Researcher: A histidine sits amid the helical patch this nanobody faces on PatD, a heterocyst frequency control protein from Planktothrix.

The target is: MLSKSTSQAIDQFQNTLKQLHTTLILVPFDSTDLKQTFQQAKVTFQTQIMGINESDFDPPVESKIQSYLTETHKQMRLLEMDLKFLQASHQSATFRTRLTQIQNRLDLLLSYGEAILKDV

The starting nanobody is: QVQLQESGGGLVQPGGSLRLSCAASGDISSIRLWGWYRQAPGHQRELVAVKIDEEHTGYTESVKGRFTISRDNARKMVYLQMNSLKPEDTAVYYCNANRRYRVSTTPTKDSYWGQGTQVTVSS

The two are predicted to dock like this:
């Protein structure tokens, strides 16, 4: 089972991802707002998620937390790259492709958090 | 497996208000994103407002401050309160429910649409 503090940390991170999602999907979006909402998610990930110690949990839960941390870290790195490419996109077709990729990545990140919170 | 039905459209003068309702039936527990879209004659359907939960909503710039999306989960209702209506708000308005955190105007297996309700803002 997840501890209360671990669940709260994941909830806080999920909220930053939801904020980023609503900022992004209503085009045109403010690039300053997009940078700020991503930075909020990144800081929350670094300060509250990366500090979760999976060894504090029994093996079935430990393994799920390890998978969550590994996959979420990967997706956050890729999301940062996607957002940099989005801001550099000057052609409408490229821009739309990047938006779709980012939406899919956010859906995946949100799904990871939903899954680990449900297993509590 | 979700069915949506909009209501509340009509003819209103500029500056007026309307409240659109979207009644959902079926199992809505898997819905992640609720939205309102609109389509004016000769234009593509566009996203107007989205809602994930009570803390996370978004609005297209042209309606920000004038429209409010809300939800009553117990009654399986989604609303769009439209204030300070302008002629450019004239359109068919569609309710949408999505099982993913995605927006799309194309049909998908994760997306459910209502039939639409006409809003006409005219003198």
């Amino acid at each position: 089972m997840l501890s209360k503090s671990t669940s709260q940390a994941i909830d806080q991170f999920q909220n930053t991802l939801k904020q980023l999602h609503t900022t992004l999907i209503l085009v045109p979006f403010d690039s300053t707002d997009l940078k700020q909402t991503f930075q909020q998610a990144k800081v929350t990930f670094q300060t509250q998620i990366m500090g979760i110690n999976e060894s504090d949990f029994d093996p079935p839960v430990e393994s799920k937390i390890q998978s969550y941390l590994t996959e979420t870290h990967k997706q956050m790195r890729l999301l940062e790259m996607d957002l940099k490419f989005l801001q550099a996109s000057h052609q409408s077709a490229t821009f739309r492709t990047r938006l779709t990729q980012i939406q899919n990545r956010l859906d995946l990140l949100l799904s990871y958090g939903e899954a680990i919170l449900k297993d509590v | 497996q979700v069915q949506l039905q909009e209501s509340g459209g009509g003819l209103v003068q500029p500056g007026g208000s309307l409240r659109l309702s979207c009644a959902a039936s079926g199992d809505i527990s898997s819905i992640r994103l609720w939205g309102w879209y609109r389509q004016a004659p000769g234009h593509q359907r566009e996203l107007v407002a989205v809602k994930i939960d009570e803390e996370h909503t978004g609005y297209t710039e042209s309606v920000k401050g004038r429209f409010t999306i809300s939800r009553d989960n117990a009654r399986k209702m989604v609303y769009l309160q439209m204030n300070s209506l302008k002629p450019e708000d004239t359109a068919v308005y569609y309710c949408n429910a999505n099982r993913r955190y995605r927006v799309s105007t194309t049909p998908t297996k994760d997306s459910y649409w209502g039939q639409g309700t006409q809003v006409t803002v005219s003198s």

Modeller: That is target His21, numbering each chain sequentially rather than by an antibody scheme. Every structure and binding change here is a computed prediction, unconfirmed by measurement.

Researcher: The first round is R32L/G58L/Y59R. Binder Arg32, in CDR1, forms a salt bridge with target Glu114, while Gly58 and Tyr59, in CDR2, graze target Leu26. Is predicted binding stronger or weaker?

Modeller: Much weaker, with no reliable pose. Losing the charge pair may hurt, but the three mutations cannot be separated.

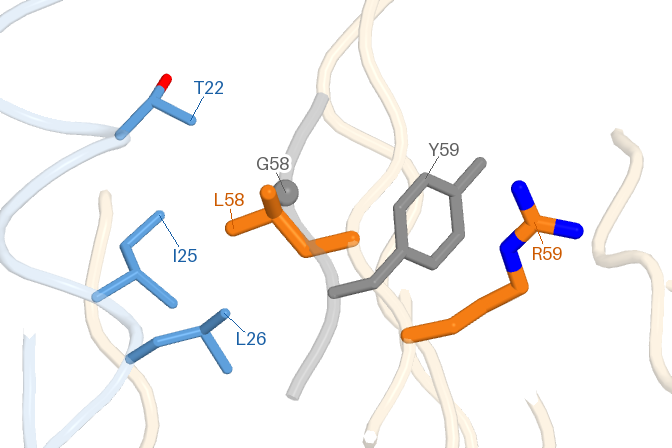
G58L/Y59R near target Thr22, Ile25 and Leu26, with old side chains gray, new ones orange and target residues blue. Dashes in these pictures mark polar contacts in a single prediction; the description keeps to bonds found in a majority of the models.

Researcher: R102V replaces a CDR3 arginine paired with target Asp107. Would it leave predicted binding unaffected?

Modeller: No, it rises, and this becomes the template, the design later mutations build on. Val102 rests against target Gln103, where compact packing apparently outweighs a flexible salt bridge.

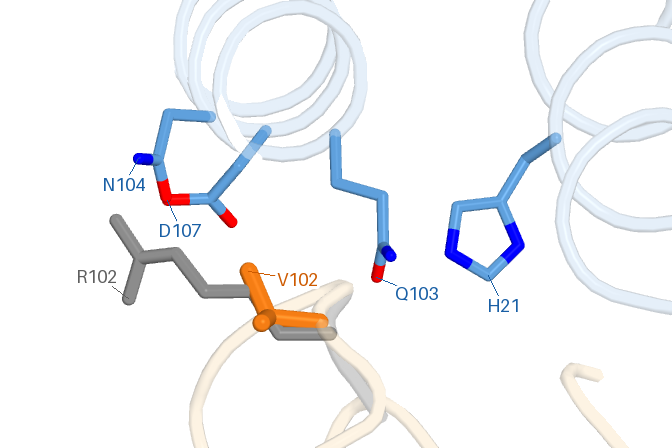
R102V with target His21, Gln103, Asn104 and Asp107.

Researcher: I52Q/V102Q changes that valine and CDR2's Ile52, which lies against target Lys18 and His21. Would you expect a stronger or weaker binder?

Modeller: A far weaker one. Gln52 hydrogen-bonds to His21 and the Lys18 backbone, and Gln102 to target Asn104. Polar groups must shed water to make such bonds, so these may not repay the lost hydrophobic packing.

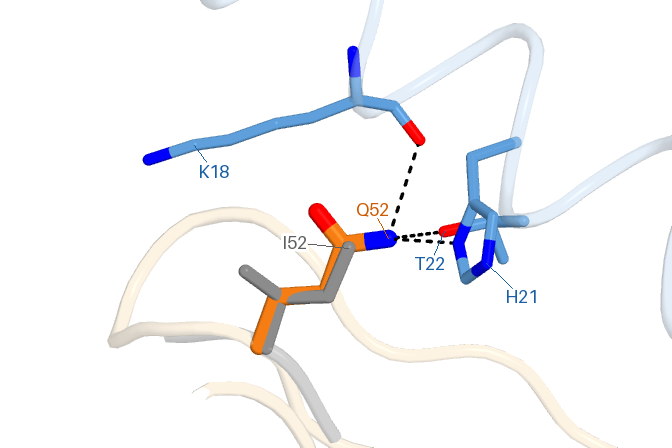
I52Q with target Lys18, His21 and Thr22.

Researcher: I52Q/Y101A also changes CDR3's Tyr101, which contacts target His21, Asp107 and Leu110 and hydrogen-bonds to Glu114. Does the modelled variant hold on more tightly?

Modeller: Seemingly not; its grip loosens greatly. Ala101 keeps the backbone hydrogen bonds to His21 and Asp107 but loses Leu110 and Glu114. Gln52 adds hydrogen bonds and binder Arg32 gains Asp107, without rescuing it. Either mutation could be responsible.

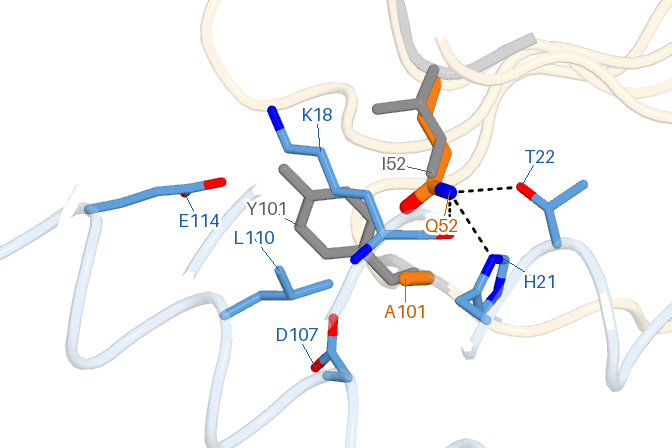
I52Q/Y101A with target Lys18, His21, Thr22, Asp107, Leu110 and Glu114.

Researcher: In L33I/E55R, CDR1's Leu33 starts against target His21, and CDR2's Glu55 just brushes target Asn15. Stronger or weaker, by prediction?

Modeller: Stronger, and both enter the template. Ile33 only grazes His21, Arg55 only grazes Asn15, and binder Ile52 loses His21, so contacts don't explain it. Removing a negative charge near target Asp11 might help.

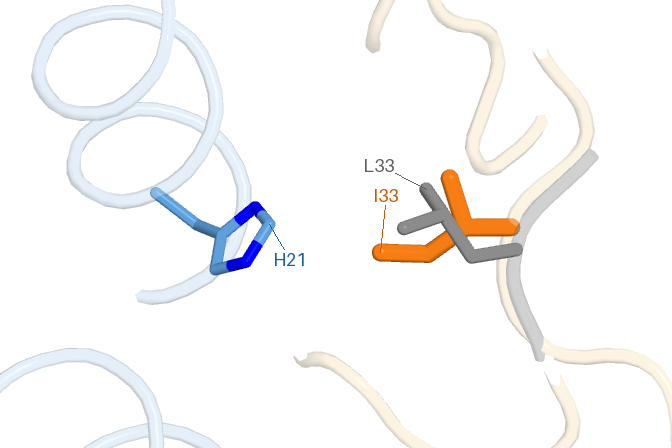
L33I beside target His21.

Researcher: Y101R replaces the tyrosine lying on target Asp107 and Leu110 and bonded to Glu114. Is binding expected to be unaffected?

Modeller: No, it drops sharply. Arg101 forms salt bridges with both acids, but binder Arg32, Leu47 and Ile52 lose packing on Glu114, Leu26 and Lys18, respectively. The site seems to prefer tyrosine's rigid ring to a complementary charge.

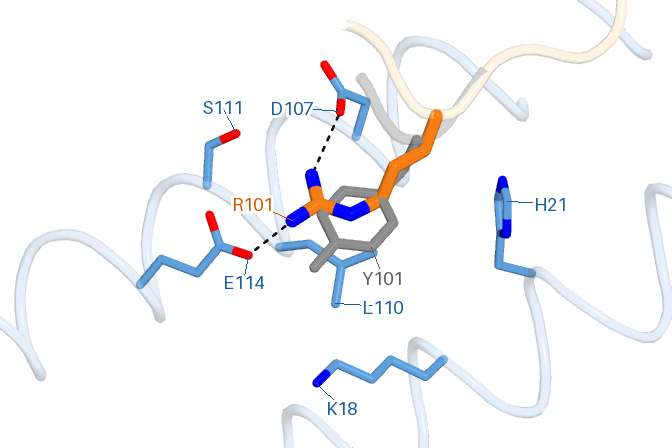
Y101R with target Lys18, His21, Asp107, Leu110, Ser111 and Glu114.

Researcher: R32N/D53Y/R100S alters three salt bridges: binder Arg32 to Glu114, CDR2's Asp53 to Lys18, and CDR3's Arg100 to Asp107. Would you predict a stronger or weaker binder?

Modeller: Far weaker, and no dependable pose emerges. Those pairs may help orient the loops, though their individual worth is unknown.

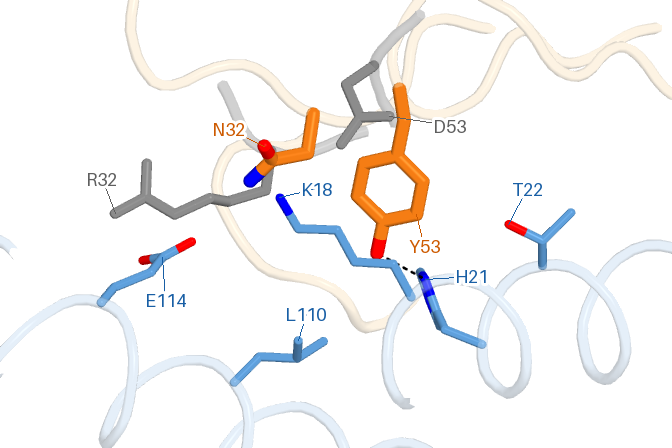
R32N/D53Y near target Lys18, His21, Thr22, Leu110 and Glu114.

Researcher: R99L/T105P/T106E changes three CDR3 residues with no lasting target contact. Is the predicted hold tighter?

Modeller: Seemingly yes, and all three join the template. The replacements make no stable contact either, leaving the gain unexplained. Proline restricts a backbone, so loop shape is one possibility.

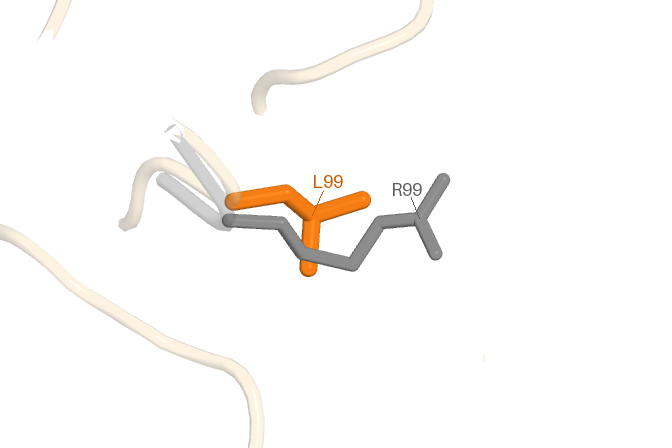
R99L, with no target residue close enough to draw.

Researcher: I33L/Y59N changes binder residues skimming target His21 and Leu26, respectively. Stronger or weaker in the prediction?

Modeller: Neither; about equal, so the template stays. Both contacts remain faint. Framework Leu47 loses target Ile25 and Leu26, while binder Val50 shifts from Ile25 to Leu26, suggesting this hydrophobic edge tolerates rearrangement.

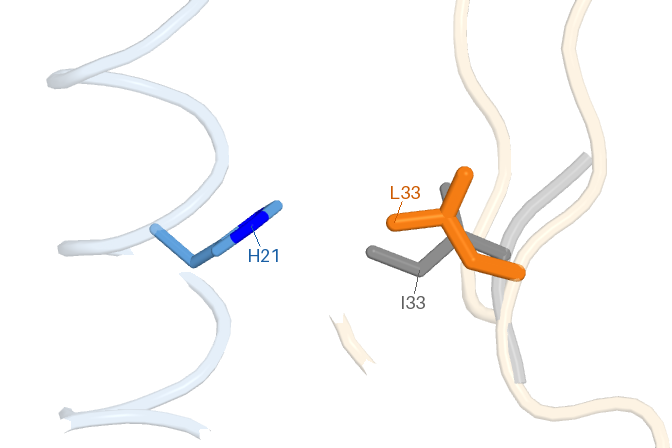
I33L beside target His21.

Researcher: Take G58N/R100Y/Y101S. Binder Gly58 grazes Leu26, Arg100 bonds to Asn104 and Asp107, and Tyr101 spans Lys18, Asp107, Leu110 and Glu114. Would predicted binding be unchanged?

Modeller: No, it falls steeply, and the pose is uncertain. Removing two neighbouring CDR3 contact side chains is a plausible cause, though Asn58 could contribute.

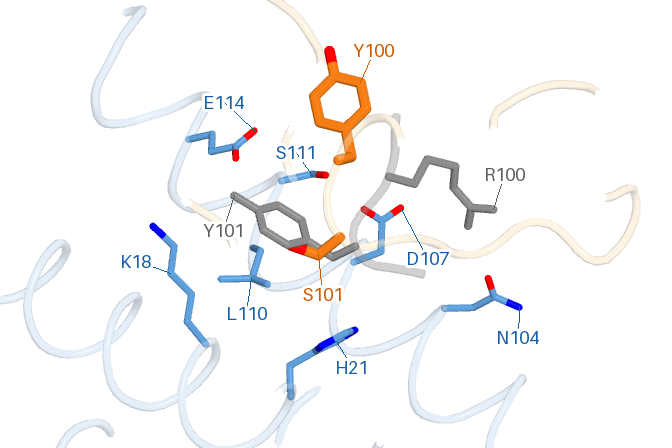
R100Y/Y101S superimposed on the template's pose, with target Lys18, His21, Asn104, Asp107, Leu110, Ser111 and Glu114.

Researcher: D53S/G58D/Y101S changes the same glycine and tyrosine, plus the aspartate paired with target Lys18. Would you expect a stronger or weaker binder?

Modeller: Much weaker, in a different pose. Ser53 bonds to target Asp107, Asp58 to Thr22, and the Ser101 backbone to Gln103. These contacts belong to another arrangement and apparently cannot replace the original ones.

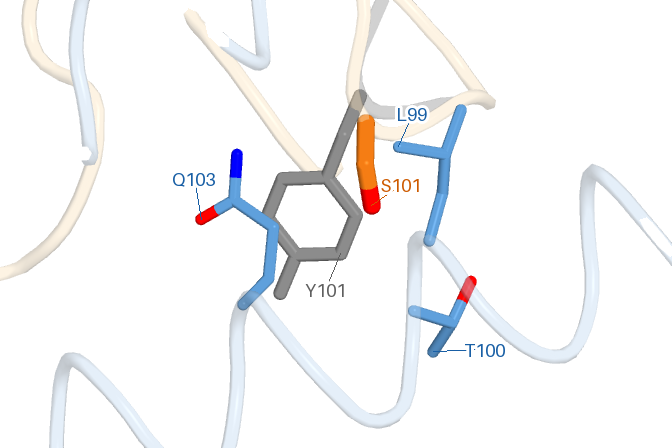
Y101S with target Leu99, Thr100 and Gln103, the template binder overlaid on the variant's pose.

Researcher: Y59I alone swaps the tyrosine brushing target Leu26. Is the modelled grip tighter?

Modeller: Seemingly not; it stays similar, and the template is retained. Ile59 is just as peripheral, so the ring probably contributes little here.

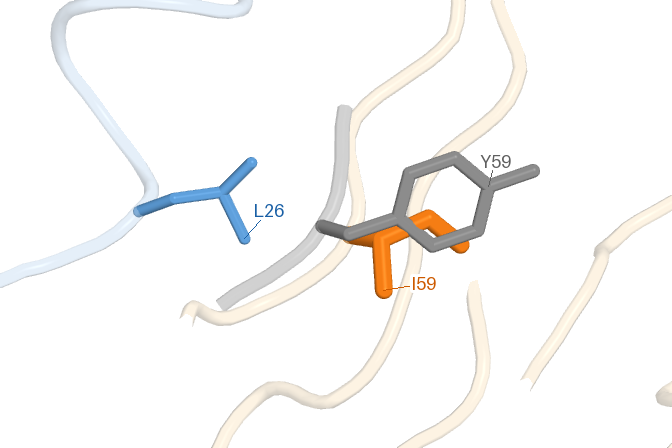
Y59I beside target Leu26.

Researcher: Y101H puts a smaller ring in place of the one spanning target Lys18, Asp107, Leu110 and Glu114. Is predicted binding stronger or weaker?

Modeller: Weaker. His101 keeps the backbone bonds and Leu110 contact and adds a hydrogen bond to Asp107, but misses Lys18 and Glu114. Binder His56 also loses target Gln19. Tyrosine's length and hydroxyl likely matter alongside its ring.

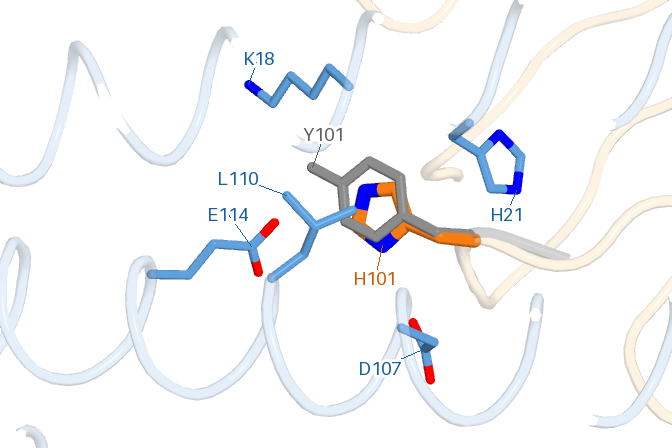
Y101H with target Lys18, His21, Asp107, Leu110 and Glu114.

Researcher: In the current template, binder Arg55 pairs with target Asp11 and hydrogen-bonds to Asn15. Would R55K leave predicted binding unaffected?

Modeller: Yes, essentially, so Arg55 stays. Lys55 merely brushes Asn15, suggesting those bonds are dispensable, at least while the positive charge remains.

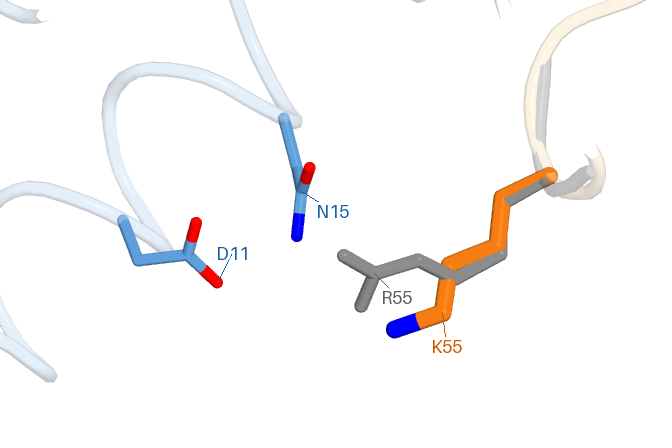
R55K with target Asp11 and Asn15.

Researcher: R55E/R100G changes that arginine and the one bonded to target Asn104 and Asp107. Would you predict a stronger or weaker binder?

Modeller: Weaker. Glu55 only skims Asn15 and Gln19, and Gly100 hardly reaches Asp107. Both changes remove positive charge near target acids, and either could account for the decline.

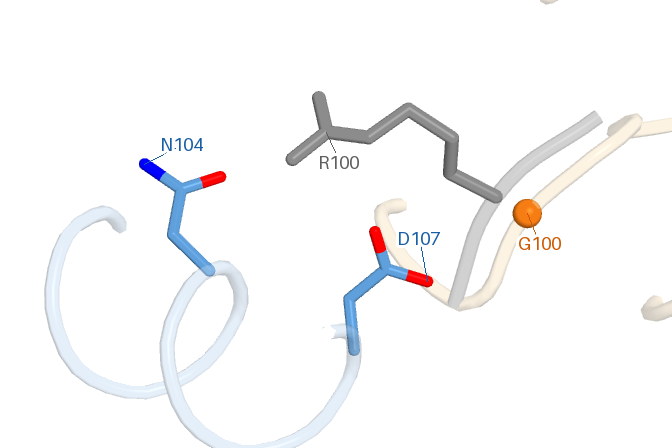
R100G with target Asn104 and Asp107.

Researcher: Which design is best overall?

Modeller: The template carrying L33I/E55R/R99L/R102V/T105P/T106E. It is predicted to bind far better than the start, with a confidently modelled interface.

Its sequence is: QVQLQESGGGLVQPGGSLRLSCAASGDISSIRIWGWYRQAPGHQRELVAVKIDERHTGYTESVKGRFTISRDNARKMVYLQMNSLKPEDTAVYYCNANLRYVVSPEPTKDSYWGQGTQVTVSS

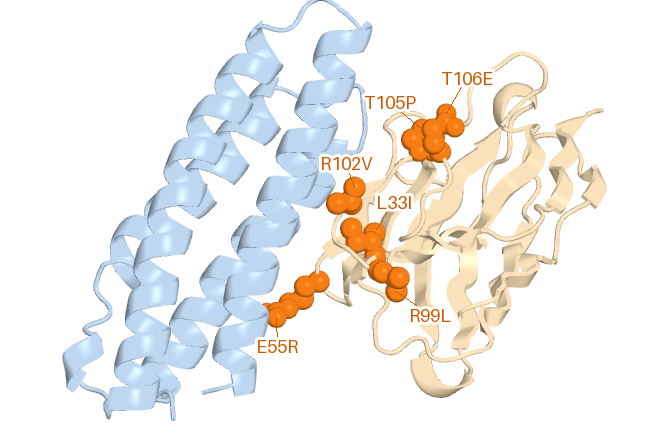
The final complex, target pale blue and binder pale orange, with side chains differing from the start as orange spheres.

Researcher: What does this target want from a binder?

Modeller: The predictions favor tyrosine at binder position 101, its backbone bonded to target His21 and Asp107, its ring on Leu110 and its hydroxyl reaching Glu114. They also favor compact valine at 102, against Gln103.

The best model covers target Ile25 and Leu26 with hydrophobic Leu47, Val50 and Val103, sets Ile52 against Lys18 and Thr22, and lays His56 along Asn15, Lys18 and Gln19. Binder Arg32, Asp53 and Arg100 complement Glu114, Lys18 and Asp107, although none is tested alone. Position 55 accepts arginine or lysine, and 59 tolerates isoleucine.

The predictions argue against replacing Tyr101, stripping several charge pairs at once, or trading the hydrophobic side chains at 52 and 102 together for glutamines. Extra hydrogen bonds or salt bridges do not by themselves bring stronger predicted binding.